Interviewer: A tyrosine on a helix of the target, a bacterial CoA-binding domain-containing protein, marks the site for this 76-residue minibinder.

The target sequence is MIKKENRIVVLGASANPERYSNQAVARLMEKGYDVIPVNPGRPIVHGLPCLAALSDIRDPVDTVTLYVNPEISNKAAEALCALQPRRVIFNPGSENKELEIKLIKQGINTVTACTLVMLRTGQF

The starting binder is SDRVEQVTVKLDVGGNTYYLIVAFLVTKDKDVKILEIDVFAESPSLAKKFFKKNKKKLKKLAKKIKKKFEKKVAAQ

This is the structural model for those sequences.
Amino acid sequence: MIKKENRIVVLGASANPERYSNQAVARLMEKGYDVIPVNPGRPIVHGLPCLAALSDIRDPVDTVTLYVNPEISNKAAEALCALQPRRVIFNPGSENKELEIKLIKQGINTVTACTLVMLRTGQF
Amino acid sequence: SDRVEQVTVKLDVGGNTYYLIVAFLVTKDKDVKILEIDVFAESPSLAKKFFKKNKKKLKKLAKKIKKKFEKKVAAQ
């Protein structure tokens, strides 16, 4: 069985290399993670086709890292809870206290941190 | 055991939003060391320009953040 700990979702992944979510997909791939980029527009990001929504994910996921504003992440709350990742990461600018409270009630760990810095410092 | 923690401070300067990120090593003895100081913005190029222009001010701010963070760690 492929280990759940290697499967990482990037919600708000972008094909634009000037976006931090684009860089996050690249850095996660370099580190050997199985990356699932998610974006309703379904761009191709570093050769990976995006899924349109979290609800399209069929495999267990360790981490969901958020690169979307609270309006968007609030709409994804039910799918995040259903997915039951070990943790959800709120990157700079994606902070969402209401969602964080909901996730904690569901037993999901939350982290407020920059994923790129976590990868660089070994925190990830 | 030692751990890494991040503190992020939002800065609104000249109509742009910047995020100062300070990564800390916290030892099991509760000693705190700055591992790195980063700036994130709407784009990496904007962040690089801001960091270069404000390097001394940002390092000074990171030291103030460290003092506040040390108090939080000591109270745990």

How do they meet?

Designer: Every structure and binding verdict here is computed, not measured. The target's tyrosine, Tyr20, lies against binder Phe40 and Pro44 and hydrogen-bonds to the backbone of binder Ala41. The binder's three strands cover target Pro92, Gly93 and a stretch from Ala113 to Gln123. This design is our first reference, and a mutant replaces the reference only by ranking above it.

Interviewer: Is binding increased, decreased or unchanged by Y19W?

Designer: Unchanged, by prediction. On the binder's second strand, either ring rests against target Pro92 and Gly93. The larger indole finds no additional partner, and Tyr19 stays.

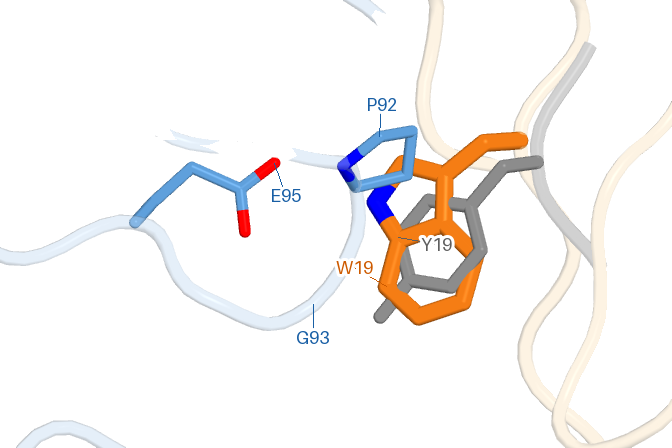
Y19W is shown by target Pro92, Gly93 and Glu95, with the old side chain gray, the new one orange and target residues blue. These views use one predicted model apiece and draw its polar contacts as dashes; the text goes by what most predictions agree on, which may be fewer bonds.

Interviewer: How would binding shift if the binder took on D38G?

Designer: It would probably not shift, so the reference stands. Binder Asp38, on the third strand, touches target Val117 and forms a salt bridge with Arg120. Glycine does neither, and binder Glu36 leaves target Thr121, while binder Ser43 gains a backbone hydrogen bond to target Tyr20. The salt bridge seems dispensable.

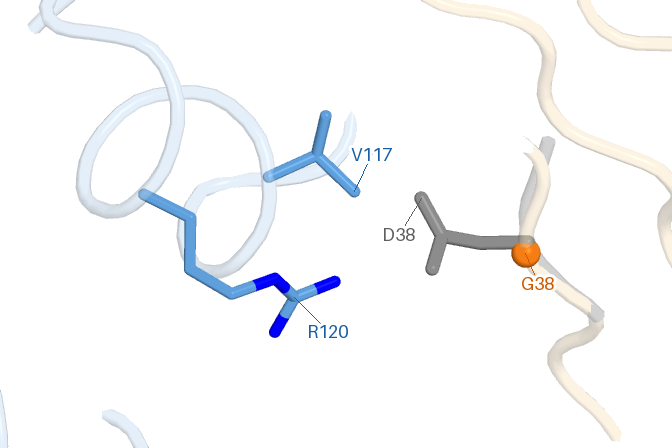
D38G is shown with target Val117 and Arg120.

Interviewer: Does D38A favour or disfavour binding?

Designer: It is predicted to favour binding, and this mutant becomes the reference. Alanine gives up the salt bridge and only grazes target Val117 and Arg120. As with glycine, the Ser43 bond appears and Glu36 leaves target Thr121, but now binder Leu35 settles against that threonine. Removing the charge cannot be the whole explanation, since glycine removes it too. Alanine may keep the strand better ordered than flexible glycine does.

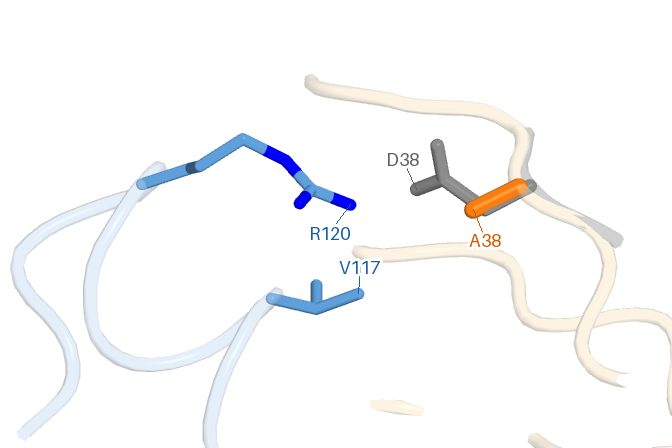
D38A appears beside target Val117 and Arg120.

Interviewer: Does the Q6W mutant still hold onto the target as well as before?

Designer: No, it is predicted to hold on far less well. Binder Gln6, on the first strand, lies against target Ala113 and Val117 and hydrogen-bonds to Gln123 and the backbone of Cys114. Tryptophan adds packing against target Met118 and Gln123 but makes neither bond. Binder Val4 also loses its backbone bond to Gln123, and Glu36 replaces Leu35 against target Thr121. Extra nonpolar surface apparently cannot repay those polar links, so Gln6 stays.

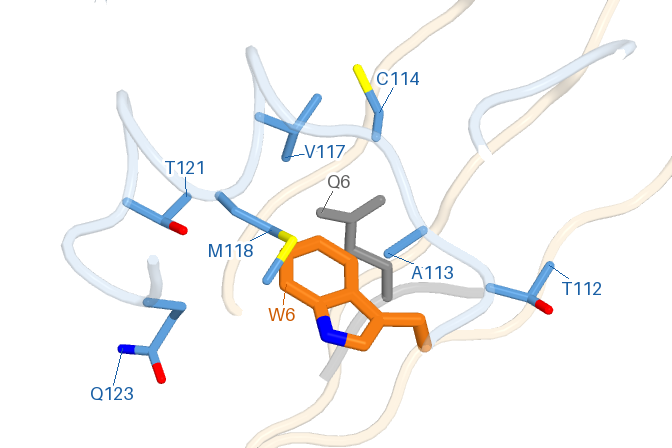
Q6W is shown among target Ala113, Cys114, Val117, Met118 and Gln123.

Interviewer: Does the P44I mutant gain or lose affinity compared with the reference?

Designer: It gains predicted affinity and is carried forward. In the binder's helix, Pro44 touches target Glu18 and Tyr20. Isoleucine keeps both, reaches target Gln23 and makes a backbone-to-backbone hydrogen bond with Glu18, while binder Ser45 adds its own backbone bond to Glu18. Proline has no amide hydrogen to donate, so the gain plausibly combines a freed backbone with wider packing.

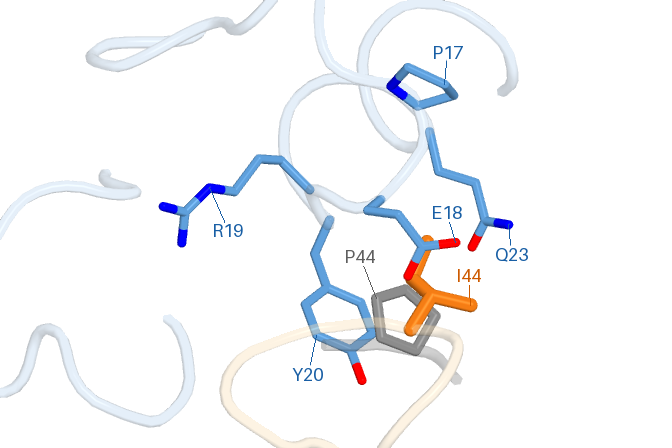
P44I is shown with target Glu18, Tyr20 and Gln23.

Interviewer: Would the binder bind better or worse after Q6M?

Designer: Far worse, according to the prediction, and it is set aside. Methionine is about as long as glutamine and touches target Val117 and Met118, but the bonds to Cys114 and Gln123 disappear, as does binder Val4's backbone bond. This suggests that the amide matters more than the length.

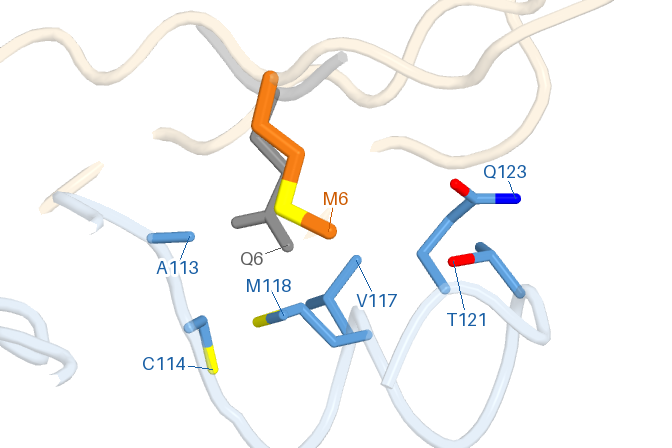
Q6M appears near target Cys114, Val117, Met118 and Gln123.

Interviewer: How would you classify the effect of F40M on binding?

Designer: As a predicted increase, so the reference now carries D38A/F40M/P44I. On the third strand, binder Phe40 contacts target Tyr20, Cys114, Leu116 and Val117. Methionine keeps Tyr20 and Cys114 and trades the others for Pro92, which binder Thr8 now touches too. A flexible chain may fit this hydrophobic surface better than a rigid ring.

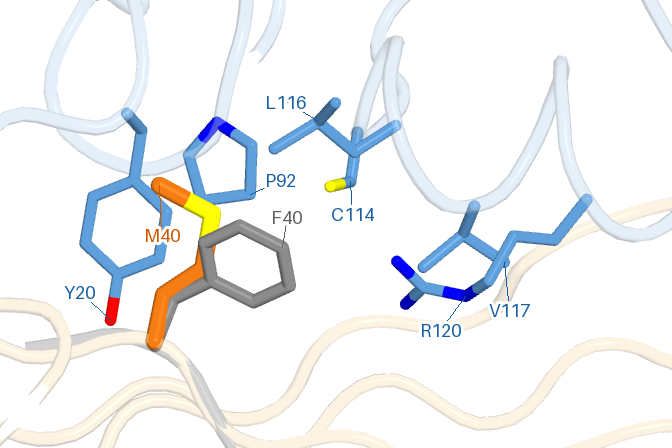
F40M is shown among target Tyr20, Pro92, Cys114, Leu116 and Val117.

Interviewer: Which way would binding move with Q6T?

Designer: It is expected to weaken, so glutamine remains. Threonine only brushes target Ala113, Val117 and Gln123, and binder Ile21 loses a contact with target Pro92. Although polar, threonine is probably too short to make glutamine's hydrogen bonds.

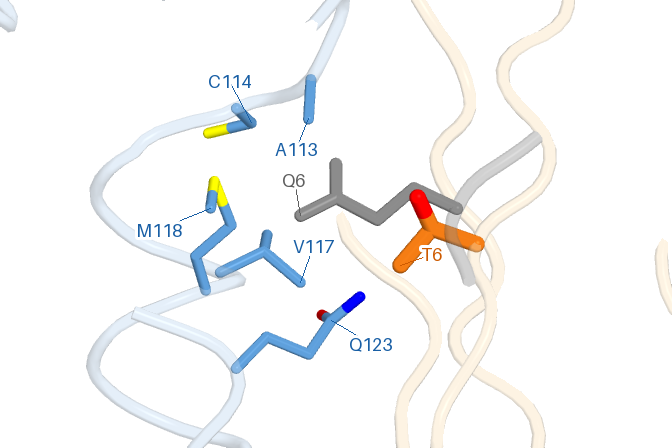
Q6T is shown with target Ala113, Cys114, Val117 and Gln123.

Interviewer: Is Q6H favourable or unfavourable for binding?

Designer: Strongly unfavourable in the model, and it is not kept. Histidine preserves a hydrogen bond to target Gln123 and lies against Ala113, Val117 and Met118, but misses the Cys114 backbone. Farther off, binder Ile44 loses a backbone bond to target Glu18. Bonding to Gln123 alone appears insufficient.

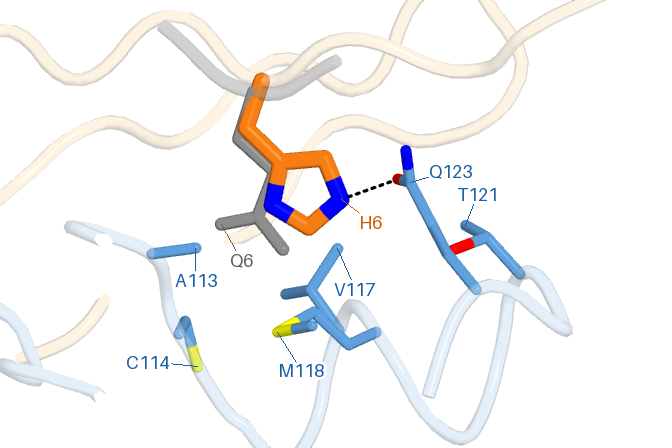
Q6H appears among target Ala113, Cys114, Val117, Met118 and Gln123.

Interviewer: Does the E36H mutant hold on as well as the reference?

Designer: Yes, just as well by prediction, which leaves Glu36 in place. This third-strand glutamate rests against target Val117 and Arg120 and pairs with the arginine's charge. Histidine keeps the packing and offers a hydrogen bond instead, so a negative charge seems unnecessary.

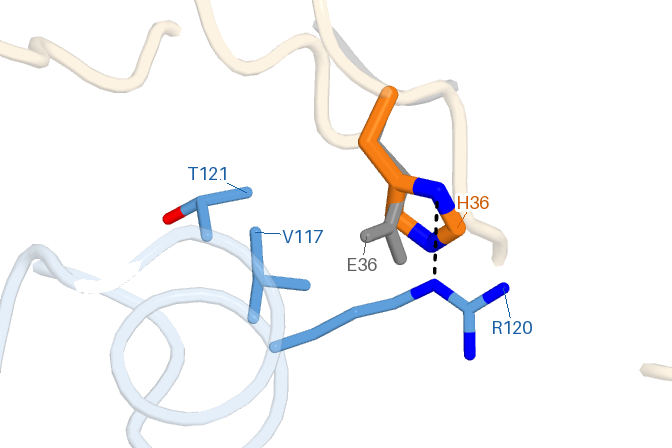
E36H is shown with target Val117, Arg120 and Thr121.

Interviewer: Is affinity gained or lost with E36V?

Designer: Neither; computed affinity is conserved, and the reference is unchanged. Valine forms no polar link to target Arg120, yet still touches it and Val117, and adds Thr121. Packing is what glutamate, histidine and valine share here.

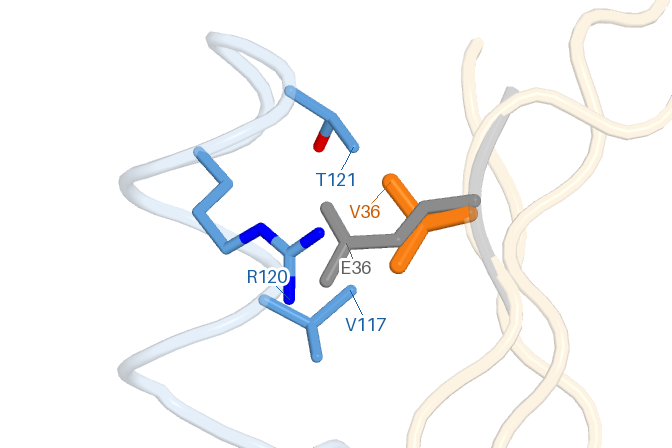
E36V appears beside target Val117, Arg120 and Thr121.

Interviewer: Would binding be better or worse after V4T?

Designer: Neither, it is expected to be similar, and Val4 stays. On the first strand, threonine has much the same shape as valine and still touches target Gln123, though the backbone hydrogen bond goes. Losing that bond is therefore unlikely to explain the large drops with Q6W and Q6M by itself.

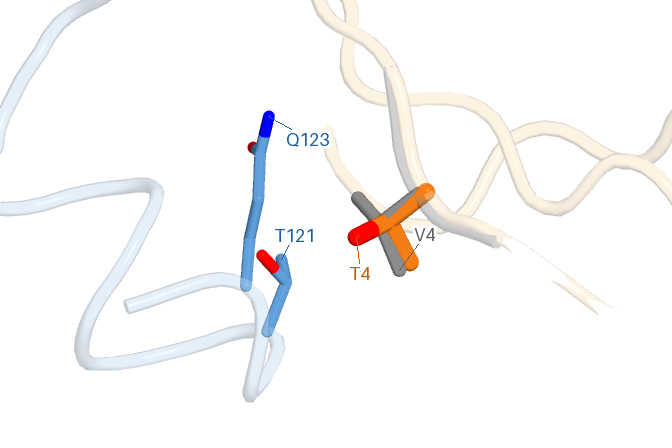
V4T is shown with target Thr121 and Gln123.

Interviewer: Does S45N increase binding, decrease it or leave it unchanged?

Designer: Modelled binding is unchanged, so Ser45 remains. This residue of the binder's helix bonds to target Glu18 through both backbone and side chain. Asparagine retains only the backbone bond, suggesting that the hydroxyl adds little.

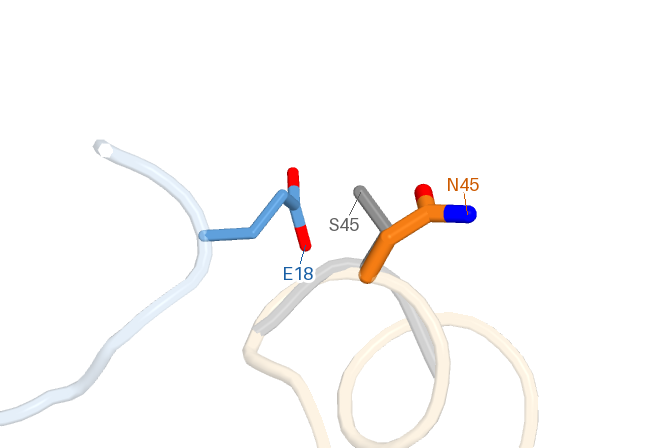
S45N appears next to target Glu18.

Interviewer: How would binding respond to K57E?

Designer: It would probably not shift, and Lys57 is retained. Farther along the binder's helix, neither lysine nor glutamate makes lasting contact with the target, which likely explains why reversing the charge goes unnoticed.

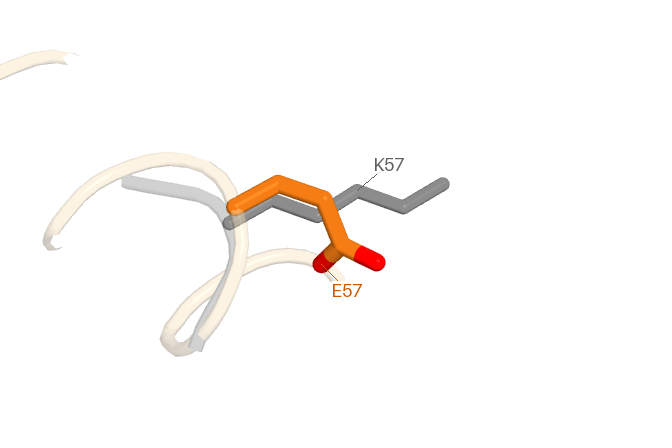
K57E is shown with no target residue close enough to draw.

Interviewer: Does T8S favour binding or work against it?

Designer: It does neither in the prediction, and Thr8 stays. Serine lacks threonine's methyl group, and this first-strand position loses touch with target Pro92. That contact, which arrives with F40M, is thus probably not the main source of that substitution's benefit.

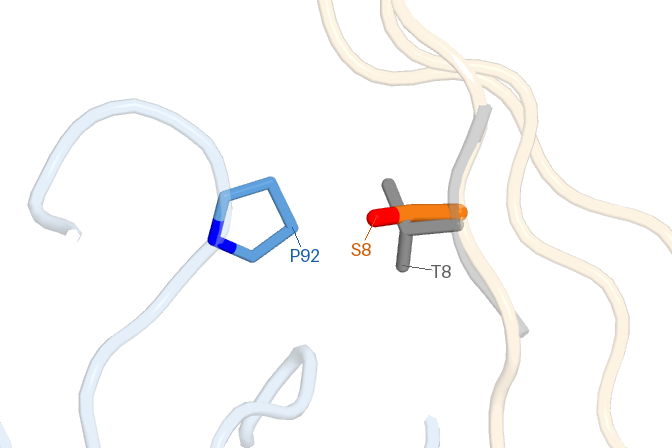
T8S is shown beside target Pro92.

Interviewer: With I44N, does the binder keep its hold on the target?

Designer: No, it is predicted to hold on less well, so Ile44 stays. Asparagine keeps a backbone bond to target Glu18 but loses the backbone-to-backbone one, along with the packing against Glu18, Tyr20 and Gln23. Since asparagine also has a backbone amide hydrogen, merely replacing proline seems insufficient. Isoleucine's nonpolar bulk may help seat the backbone for bonding.

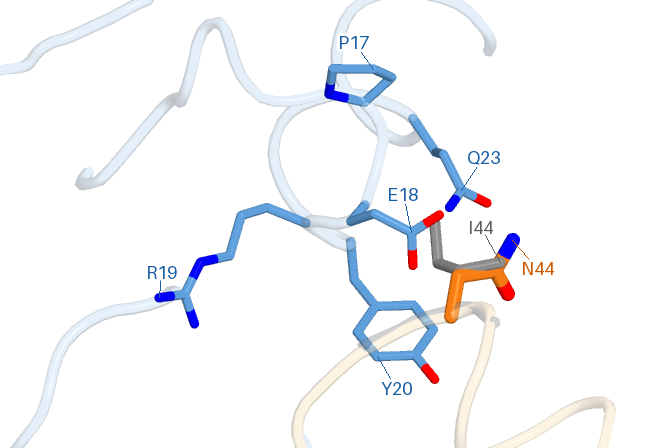
I44N appears with target Glu18, Tyr20 and Gln23.

Interviewer: Which design ranks best overall?

Designer: The D38A/F40M/P44I mutant, which ranks far above the start and has a confidently predicted interface.

Its sequence is SDRVEQVTVKLDVGGNTYYLIVAFLVTKDKDVKILEIAVMAESISLAKKFFKKNKKKLKKLAKKIKKKFEKKVAAQ

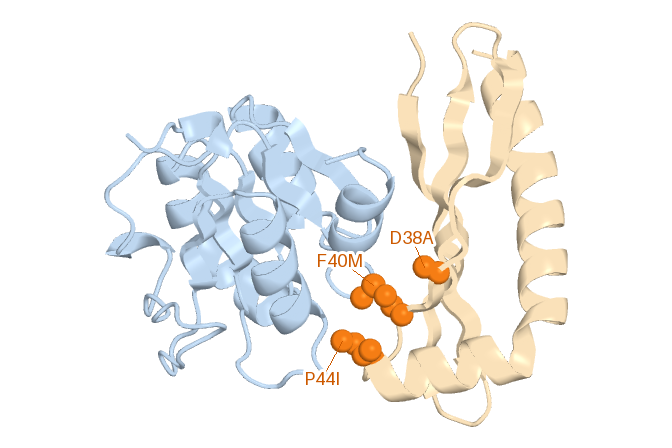
The whole final complex shows the target in pale blue and the binder in pale orange, with the D38A/F40M/P44I side chains as orange spheres.

Interviewer: What does this target want from a binder?

Designer: The predictions favour glutamine at binder position 6, bridging the target's Cys114 backbone and Gln123. They favour a flexible hydrophobic side chain at 40, where methionine meets target Tyr20, Pro92 and Cys114, and alanine over aspartate or glycine at 38. At 44 they prefer nonpolar isoleucine against target Glu18, Tyr20 and Gln23, with the nearby binder backbone bonding to Glu18 and Tyr20.

Binder positions 4, 8, 19, 36, 45 and 57 tolerate the substitutions tried, and neither salt bridge to target Arg120 looks essential. The choices to avoid are proline or asparagine at 44 and, above all, a replacement for Gln6 that gives up its paired hydrogen bonds, even in exchange for more packing.